# Fitting a nanobody to a helical surface of a BD-FAE-like protein

A protein surface that mixes exposed hydrocarbon with charged groups poses a chemical problem. A binder has to shield the nonpolar side chains from water without stranding the charges beside them. One such surface, mostly helical, lies on a BD-FAE-like domain-containing protein from Bacilli, the target here. All structures and outcomes below were computed rather than measured, and may be mistaken.

Target sequence: MKHSIAGSYHRIAYGEQEDQFGDLRVPEGIGPFPVAIVIHGGFWREKLKLDQMDQFSEALTAQGIATWNIEYRRVGQEGGGWPGTFLDTSQATDFLQTIKESYPIDLNRVVTIGHSAGGHLALWLAGRHRLPQTSILRKNDRPLGLKGAISLAGVCDLKLMYEVHQLRELVSGKNENPTRDLIGGSPSDFQSRYTEGSPIALLPIGIPMTLIHGSLDINVPVGITEEFEKAAKVAGDDITVHLISSSEHFKIVNPETTEWHAVLNETLKLLN

Starting nanobody: EVQLVESGGGLVQAGGSLRLSCVASGITLSGKILAWYRQPPGNERDWVATIRRFYSYYADSVKGRFTVSRDNAKNTLYLQMNSLEPEDTATYYCWDKKNNIWGQGTLVTVSS

Predicted complex (target, then binder):
């Protein structure tokens, strides 16, 4: 009889708060498996949950990658936003060290993959070692090292995204700025929060990064990824960017699309 | 002295295209919030499009037909208008939000 593990699914709490949990999907086969930490979007707000990444996680798991699809406190929830949203993703990431005690995962091959607001958090996690020693976001004594980070249409510059949302407010007349709500105010009022929370301000990150973005994206302008690529190259980081000319915000997380092949290929590349 | 000067208006057949220009002097347009408005004959000024950096927003009535852009080297804002309809007939103005300055306008007439 072959000595393999049947595929499995486990919801595991990484903290005491209701939304401090993740879904661990372990592939069928022989471990230890590489890990993708999957981070959902929704502009950091409570409305959207980790289940928007269920199909994405299942597709990666079918390729032999353990997936840790995390939930985190979001704007609108007690403790969500600054700093809880950032702290939760850090805690969820580092909790893989506890998960390893019970599940056949390989902590030497861990990447983050996030969509939209989750792409922001995926890159931020790769850059968190760049935080000042005095930062309240620097909570863990033994932060888990990442092999790479993948941003799918991600918000890699919070100050710039604040400006995008500010322009939407201006033309619509509505008082809706998700980036302001995440940070708790404007860049002028909270300069350190924007620099500590923005992947672009943490360059050089020193961990390979892949950004995939549809050029027709109306939710997160592709120009944010283009500006990040320029800054990362100047800083000397290892960065790969795929701009998909006929794609928009959502196709890149749908395994049934041709965009999926780039996502899968880049994920496997970083894990190896 | 901050000035905005529109040009490129004229008479065009329905279904046609025009490109409007707005040349700025006394300020640098780079990074600024700039907009196009239009005033149809006998009506109030309506918002058309707004741009900052590489991102922009459009009124529903022009979305997919009009494109706002800028050329920082020429200090110029553009409005590319395609698939024009008689309802697009108006005097078109550019606007600088920070200084609340308007151009003098350029007339676009779309004939059926």
């Amino acid at each position: 009889m072959k000595h393999s593990i049947a595929g499995s699914y486990h919801r595991i709490a990484y903290g005491e708060q209701e939304d401090q949990f993740g879904d661990l999907r372990v592939p069928e086969g022989i471990g230890p498996f590489p890990v993708a930490i999957v981070i959902h979007g929704g502009f950091w707000r409570e409305k959207l949950k980790l289940d928007q990444m269920d199909q994405f996680s299942e597709a990666l798991t079918a390729q032999g990658i353990a997936t840790w699809n995390i939930e985190y406190r979001r704007v609108g929830q007690e403790g969500g936003g600054w700093p809880g949203t950032f702290l939760d993703t850090s805690q969820a990431t580092d909790f893989l060290q506890t998960i390893k005690e019970s599940y056949p995962i390989d902590l030497n091959r861990v990447v983050t993959i996030g969509h939209s607001a989750g792409g922001h958090l995926a890159l931020w996690l790769a850059g968190r070692h760049r935080l000042p020693q005095t930062s309240i976001l620097r909570k863990n004594d033994r932060p888990l090292g990442l092999k790479g980070a993948i941003s799918l249409a991600g918000v890699c510059d919070l100050k710039l995204m604040y400006e995008v949302h500010q322009l939407r407010e201006l033309v619509s007349g509505k008082n809706e700025n998700p980036t302001r709500d995440l940070i708790g105010g404007s860049p002028s009022d909270f300069q350190s929060r924007y620099t500590e929370g923005s992947p672009i301000a943490l360059l050089p990150i020193g961990i390979p990064m892949t950004l995939i973005h549809g050029s027709l994206d109306i939710n997160v302008p592709v120009g944010i990824t283009e500006e990040f690529e320029k800054a990362a190259k100047v800083a000397g980081d290892d960065i790969t960017v795929h701009l998909i000319s006929s794609s928009e915000h959502f196709k890149i997380v749908n395994p049934e699309t041709t965009e999926w092949h780039a996502v899968l290929n880049e994920t496997l590349k970083l894990l190896n | 002295e901050v000035q905005l000067v529109e040009s490129g208006g004229g008479l065009v057949q329905a279904g046609g295209s025009l490109r409007l220009s707005c040349v700025a002097s006394g300020i640098t347009l780079s990074g600024k919030i700039l907009a196009w408005y239009r005033q149809p004959p006998g009506n109030e000024r309506d918002w058309v499009a707004t741009i900052r950096r590489f991102y922009s927003y459009y009124a529903d009535s022009v979305k997919g037909r009009f494109t706002v852009s800028r050329d920082n080297a020429k200090n110029t804002l553009y409005l590319q208008m395609n698939s024009l309809e008689p309802e697009d007939t108006a005097t078109y103005y550019c606007w600088d939000k920070k200084n609340n300055i308007w151009g003098q306008g350029t007339l676009v007439t779309v004939s059926s």

Numbering is sequential along each chain, without an antibody scheme. The nanobody's CDR2 loop made most of the contacts, reaching from target L160 and P221, past E163, to L167 and V171. Each variant was built on the best design so far, called the reference. All replacements were in the binder.

## The CDR2 contacts along the helix

The first variant was R52→K/Y57→I. Binder R52 had rested against target E163, while Y57 had covered L167, R168 and V171 and hydrogen-bonded to the V164 backbone. Against the reference, the pair was predicted to make a poorer binder. K52 moved to L167, and I57 lost the hydrogen bond and V171. Binder I33 and T50 also lost nonpolar contacts, which may have outweighed gains by F54 and Y55.

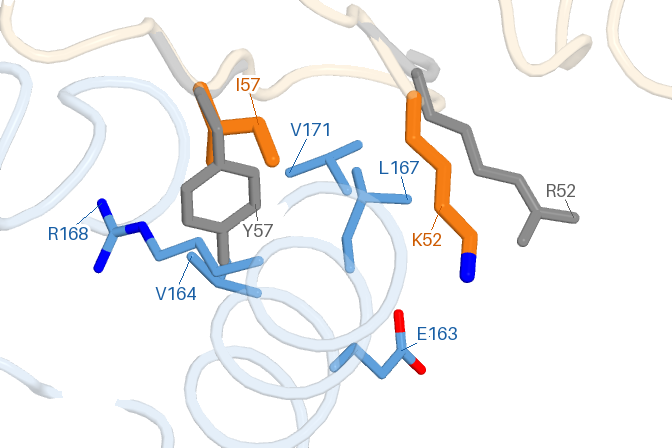
R52→K/Y57→I near target E163, L167 and V171, with the old binder overlaid on the new pose, old side chains gray, new ones orange and target residues blue. The close-ups each come from a single predicted structure, whose polar contacts are dashed; the text counts only contacts that most of the models share.

L29→F/Y57→F changed a CDR1 residue with no steady target contact and removed the hydroxyl from the ring over L167, R168 and V171. The short version was likely better binding, and this became the reference. F57 kept those neighbors without the backbone hydrogen bond, and binder Y55 gained a hydrogen bond to E163. The ring seemed to matter more than its hydroxyl, although F29, still out of contact, could have helped indirectly.

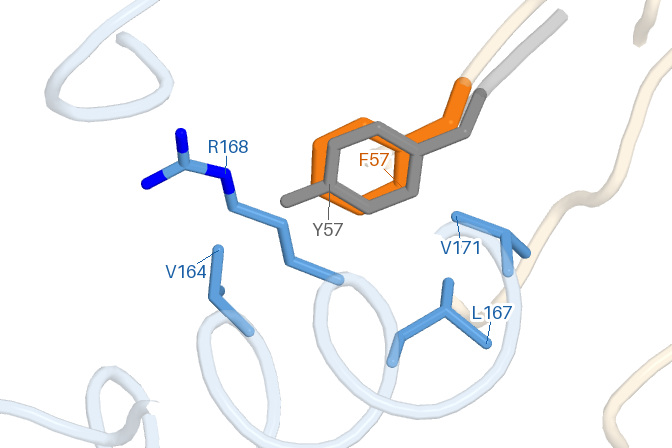
Y57→F beside target V164, L167, R168 and V171.

Next came R52→Q/Y55→F/K97→Y. R52 now only grazed target E163, Q166 and L167. Y55 bonded to E163 and lay against V164, L167 and P221, and K97 touched L170. Engineered into the reference, these replacements greatly loosened predicted binding. No reliable complex emerged, so the contacts offered no explanation.

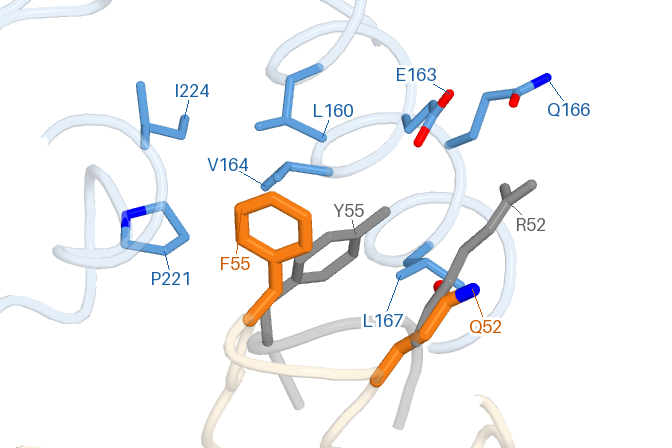
R52→Q/Y55→F near target E163, V164, L167 and P221.

R52→Q/Y55→F/F57→Y repeated the changes beside target E163 and restored the hydroxyl to the ring over V171. It was predicted to be a far poorer binder, again with no dependable placement. The shared replacements removed both a positive charge and a hydrogen-bond donor near E163, a plausible cause.

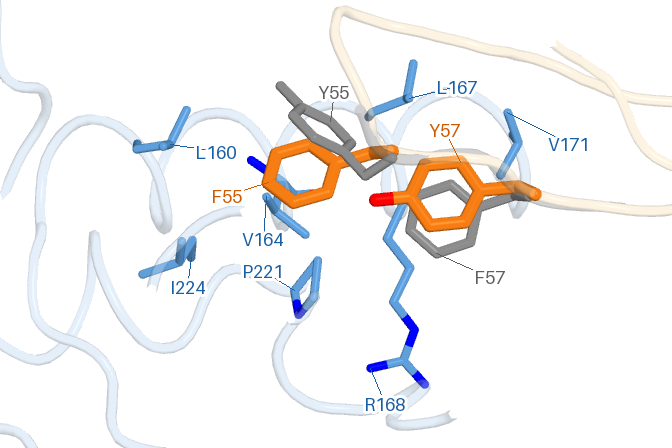
Y55→F/F57→Y overlaid on the reference pose, near target V164, L167, V171 and P221.

R52→K/Y55→F altered the same neighbors of target E163, this time with lysine at 52. The forecast was better binding, and the variant became the reference. K52 formed a salt bridge with E163 and touched L167, while F55 kept the tyrosine's nonpolar contacts. Phenylalanine was thus acceptable at 55, casting suspicion on the earlier glutamine. Since K52 had also appeared in the poorer first variant, its value probably depended on its neighbors.

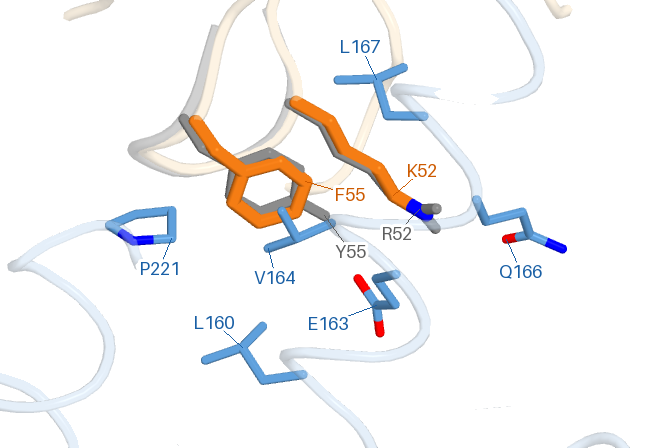
R52→K/Y55→F near target E163, V164, L167 and P221.

## The aromatic contacts and the charges between them

F54→W/F57→R enlarged the ring that met target L160, P221, G223 and I224, and put a charge in place of the ring over L167, R168 and V171. In the reference, these replacements sharply loosened modelled binding, and the binder's position became uncertain. Tryptophan may have been too bulky, or arginine may have been repelled by target R168.

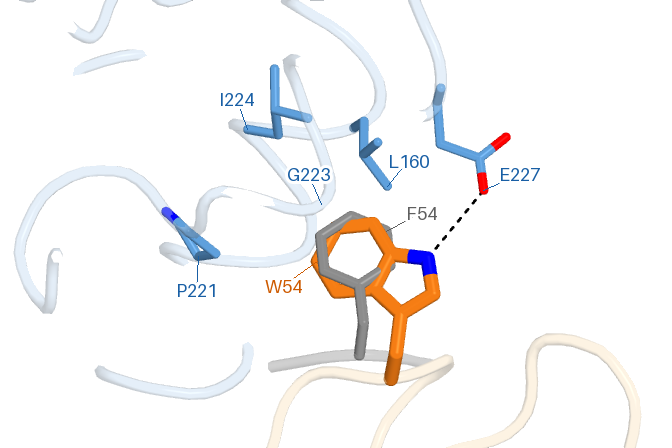
F54→W beside target L160, P221, G223 and I224.

K52→R/F57→Y returned the salt-bridging lysine and the ring over target V171 to their original identities. The result was predicted to be a poorer binder. Yet R52 kept the bridge to E163 and added a hydrogen bond to Q166, and Y57 kept the same neighbors. The contacts did not explain the decline.

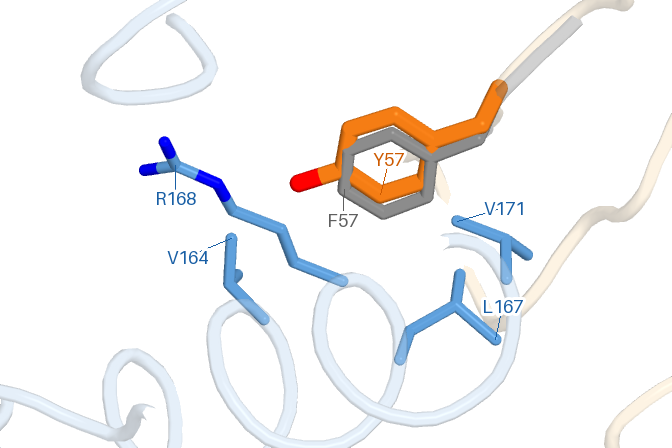
F57→Y beside target V164, L167, R168 and V171.

In I51→L/R53→S/F57→L, the outgoing I51 had only brushed target L167, R53 had touched L160 and formed a salt bridge with E163, and F57 had spanned L167 to V171. In short, binding was likely far worse. No trustworthy structure resulted. Serine could not supply arginine's charge or reach, and leucine offered less surface than a ring, so either could have contributed.

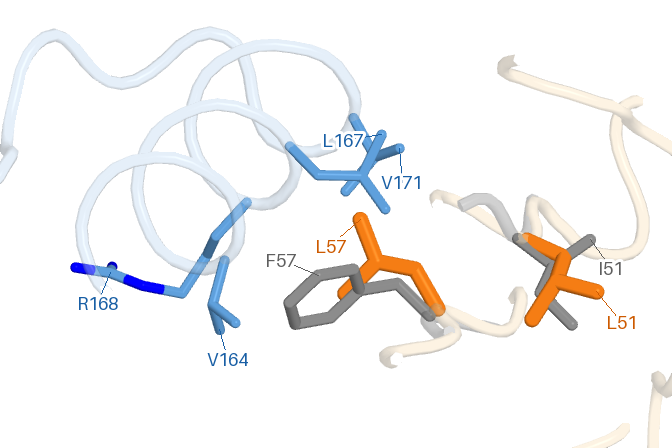
I51→L/F57→L overlaid on the reference pose, near target L167, R168 and V171.

R53→T/F54→S shortened the arginine paired with target E163 and the phenylalanine against L160, P221 and I224. Together they greatly weakened predicted binding, leaving no well-defined complex. Small polar side chains presumably could neither maintain the salt bridge nor shelter this nonpolar patch.

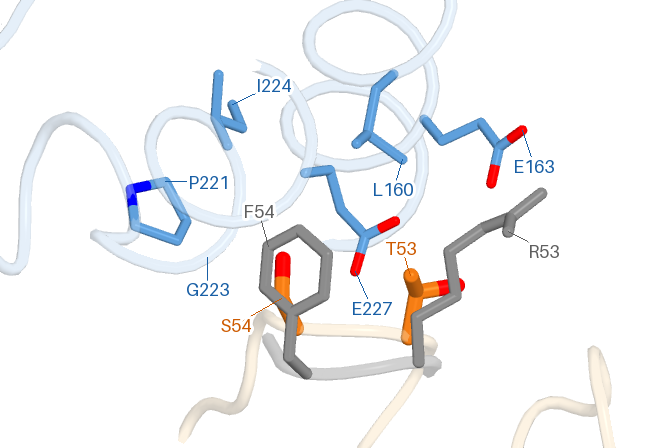
R53→T/F54→S overlaid on the reference pose, near target L160, E163, P221 and I224.

## The rim near L170

T28→D/Y58→D/K97→Y changed two residues without steady target contacts, along with the CDR3 lysine against target L170. This variant was predicted to be a better binder and became the reference. Y97 still touched L170, and neither aspartate engaged the target. An aromatic ring may cover leucine better than lysine does, but the added negative charge could also have mattered. Y97 had earlier accompanied Q52 in a much poorer variant, so it was no guarantee of improvement.

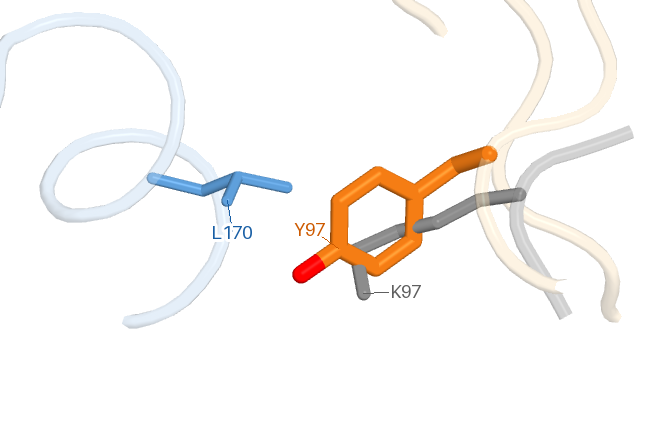
K97→Y beside target L170.

## The central helix and its flanking patches

F55→G/F57→V removed the rings on either side of target L167, which had also reached V164, P221 and V171. The expectation was far worse binding, and the binder could not be placed with confidence. Glycine and valine would probably have left much of this hydrocarbon uncovered.

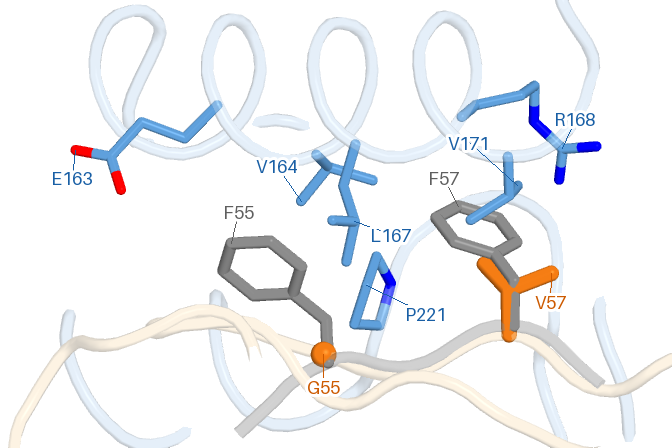
F55→G/F57→V overlaid on the reference pose, near target V164, L167, V171 and P221.

I33→V/R53→N/F54→L trimmed the CDR1 contact with target L167 and L170, neutralized a partner of E163, and replaced the ring against L160, P221 and I224, which now also reached E227. Built into the reference, these changes severely loosened predicted binding, with no reliable structure. Valine and leucine preserved nonpolar character, but their smaller size may have compounded the loss of charge.

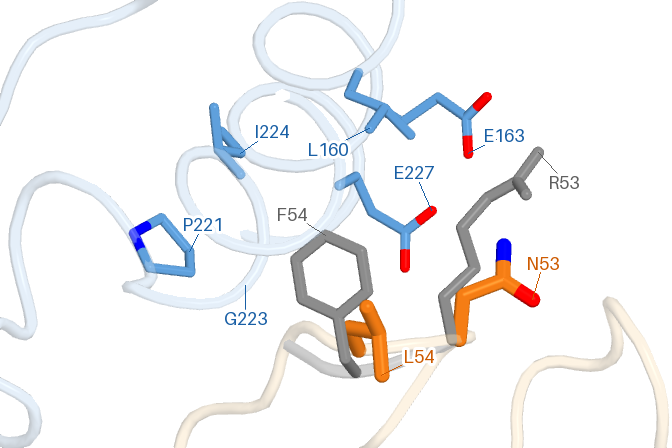
R53→N/F54→L overlaid on the reference pose, near target L160, E163, P221 and I224.

R53→K/F54→Y/F55→E shortened the cation paired with target E163, added a hydroxyl to the ring by I224, and put an acid in place of the ring against E163, V164, L167 and P221. It was predicted to be a much poorer binder, and its placement was unresolved. A carboxylate among nonpolar groups and beside E163 was the likeliest liability, though the milder replacements were never tested separately.

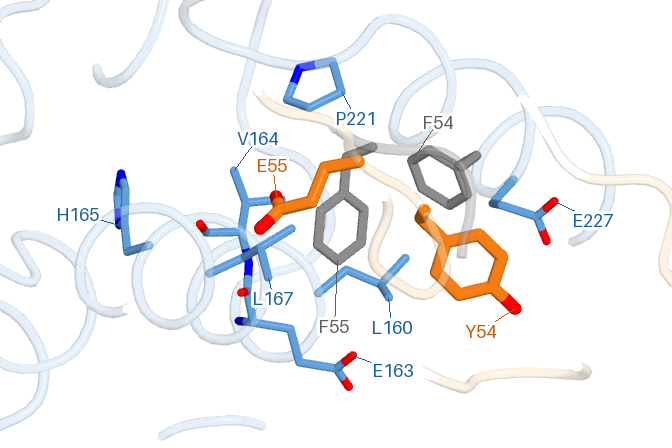
F54→Y/F55→E overlaid on the reference pose, near target L160, E163, V164 and P221.

K52→N/F57→Y exchanged the lysine bridging to target E163 for a short amide and added a hydroxyl to the ring over V171. The prediction, in brief, was far worse binding. No credible complex formed in the model. Y57 had allowed a defined complex alongside R52, which pointed toward the lost charge at 52.

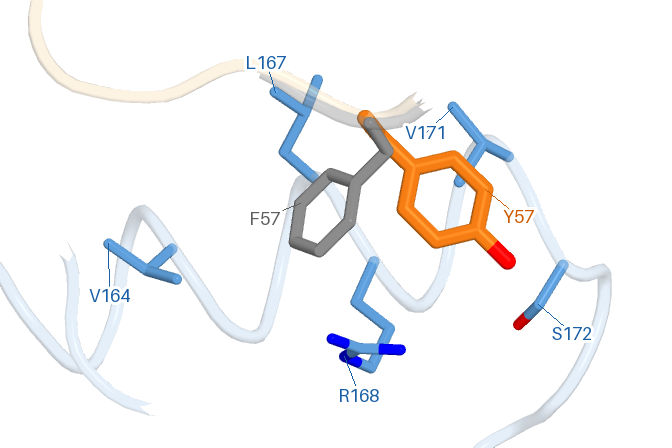
F57→Y overlaid on the reference pose, near target L167, R168 and V171.

K52→N/F55→V/F57→Y repeated those changes and also shrank the ring against target V164, L167 and P221. The combination greatly loosened computed binding and gave no settled orientation. Because the other replacements had already done this, valine's own effect could not be read.

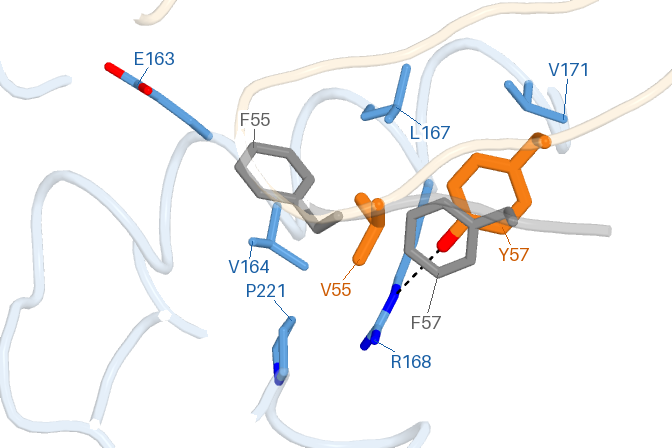
F55→V/F57→Y near target V164, L167, V171 and P221.

F55→G/Y97→E deleted the side chain against target V164, L167 and P221 and replaced the ring on L170 with an acid. Against the reference, it was predicted to be a far poorer binder, with no dependable structure. Glycine probably left a gap and made the loop more flexible, while glutamate would have been a poor cover for leucine.

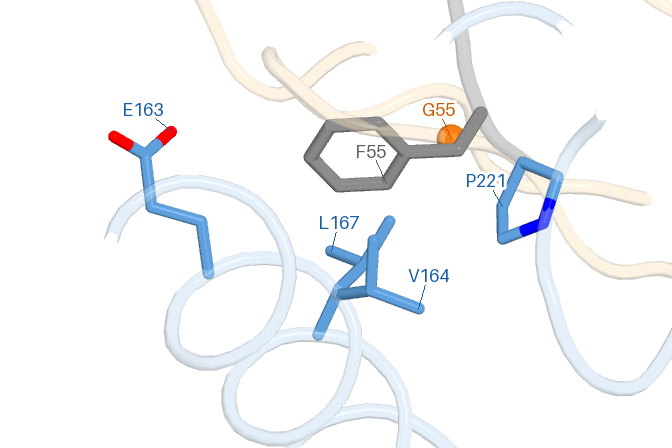
F55→G overlaid on the reference pose, near target E163, V164, L167 and P221.

## The surface as a whole

The best design carried T28→D/L29→F/R52→K/Y55→F/Y57→F/Y58→D/K97→Y. It was predicted to bind far better than the starting nanobody, with moderate confidence in its modelled interface.

Final sequence: EVQLVESGGGLVQAGGSLRLSCVASGIDFSGKILAWYRQPPGNERDWVATIKRFFSFDADSVKGRFTVSRDNAKNTLYLQMNSLEPEDTATYYCWDYKNNIWGQGTLVTVSS

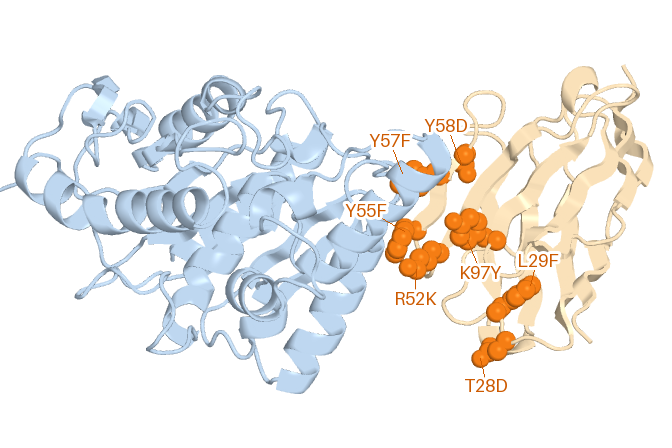
The final complex, with the target pale blue, the binder pale orange and side chains that differ from the start as orange spheres.

The predictions favored a row of phenylalanines in CDR2: binder F54 against target L160, P221 and I224, F55 against V164, L167 and P221, and F57 against L167, R168 and V171. They also favored long, positive side chains facing target E163, with lysine at 52 and arginine at 53. At the rim, binder I33 and Y97 covered L170, while W47 and T50 met V171.

Replacements were always made in groups, so these preferences remained inferences. The predictions argued against neutral residues at 52 or 53, against small, aliphatic or charged substitutes for the rings, and especially against an acid beside target E163. Extra hydrogen bonds did not reliably help. The favored binder covered the exposed hydrocarbon with aromatic rings and met the glutamate with positive charge.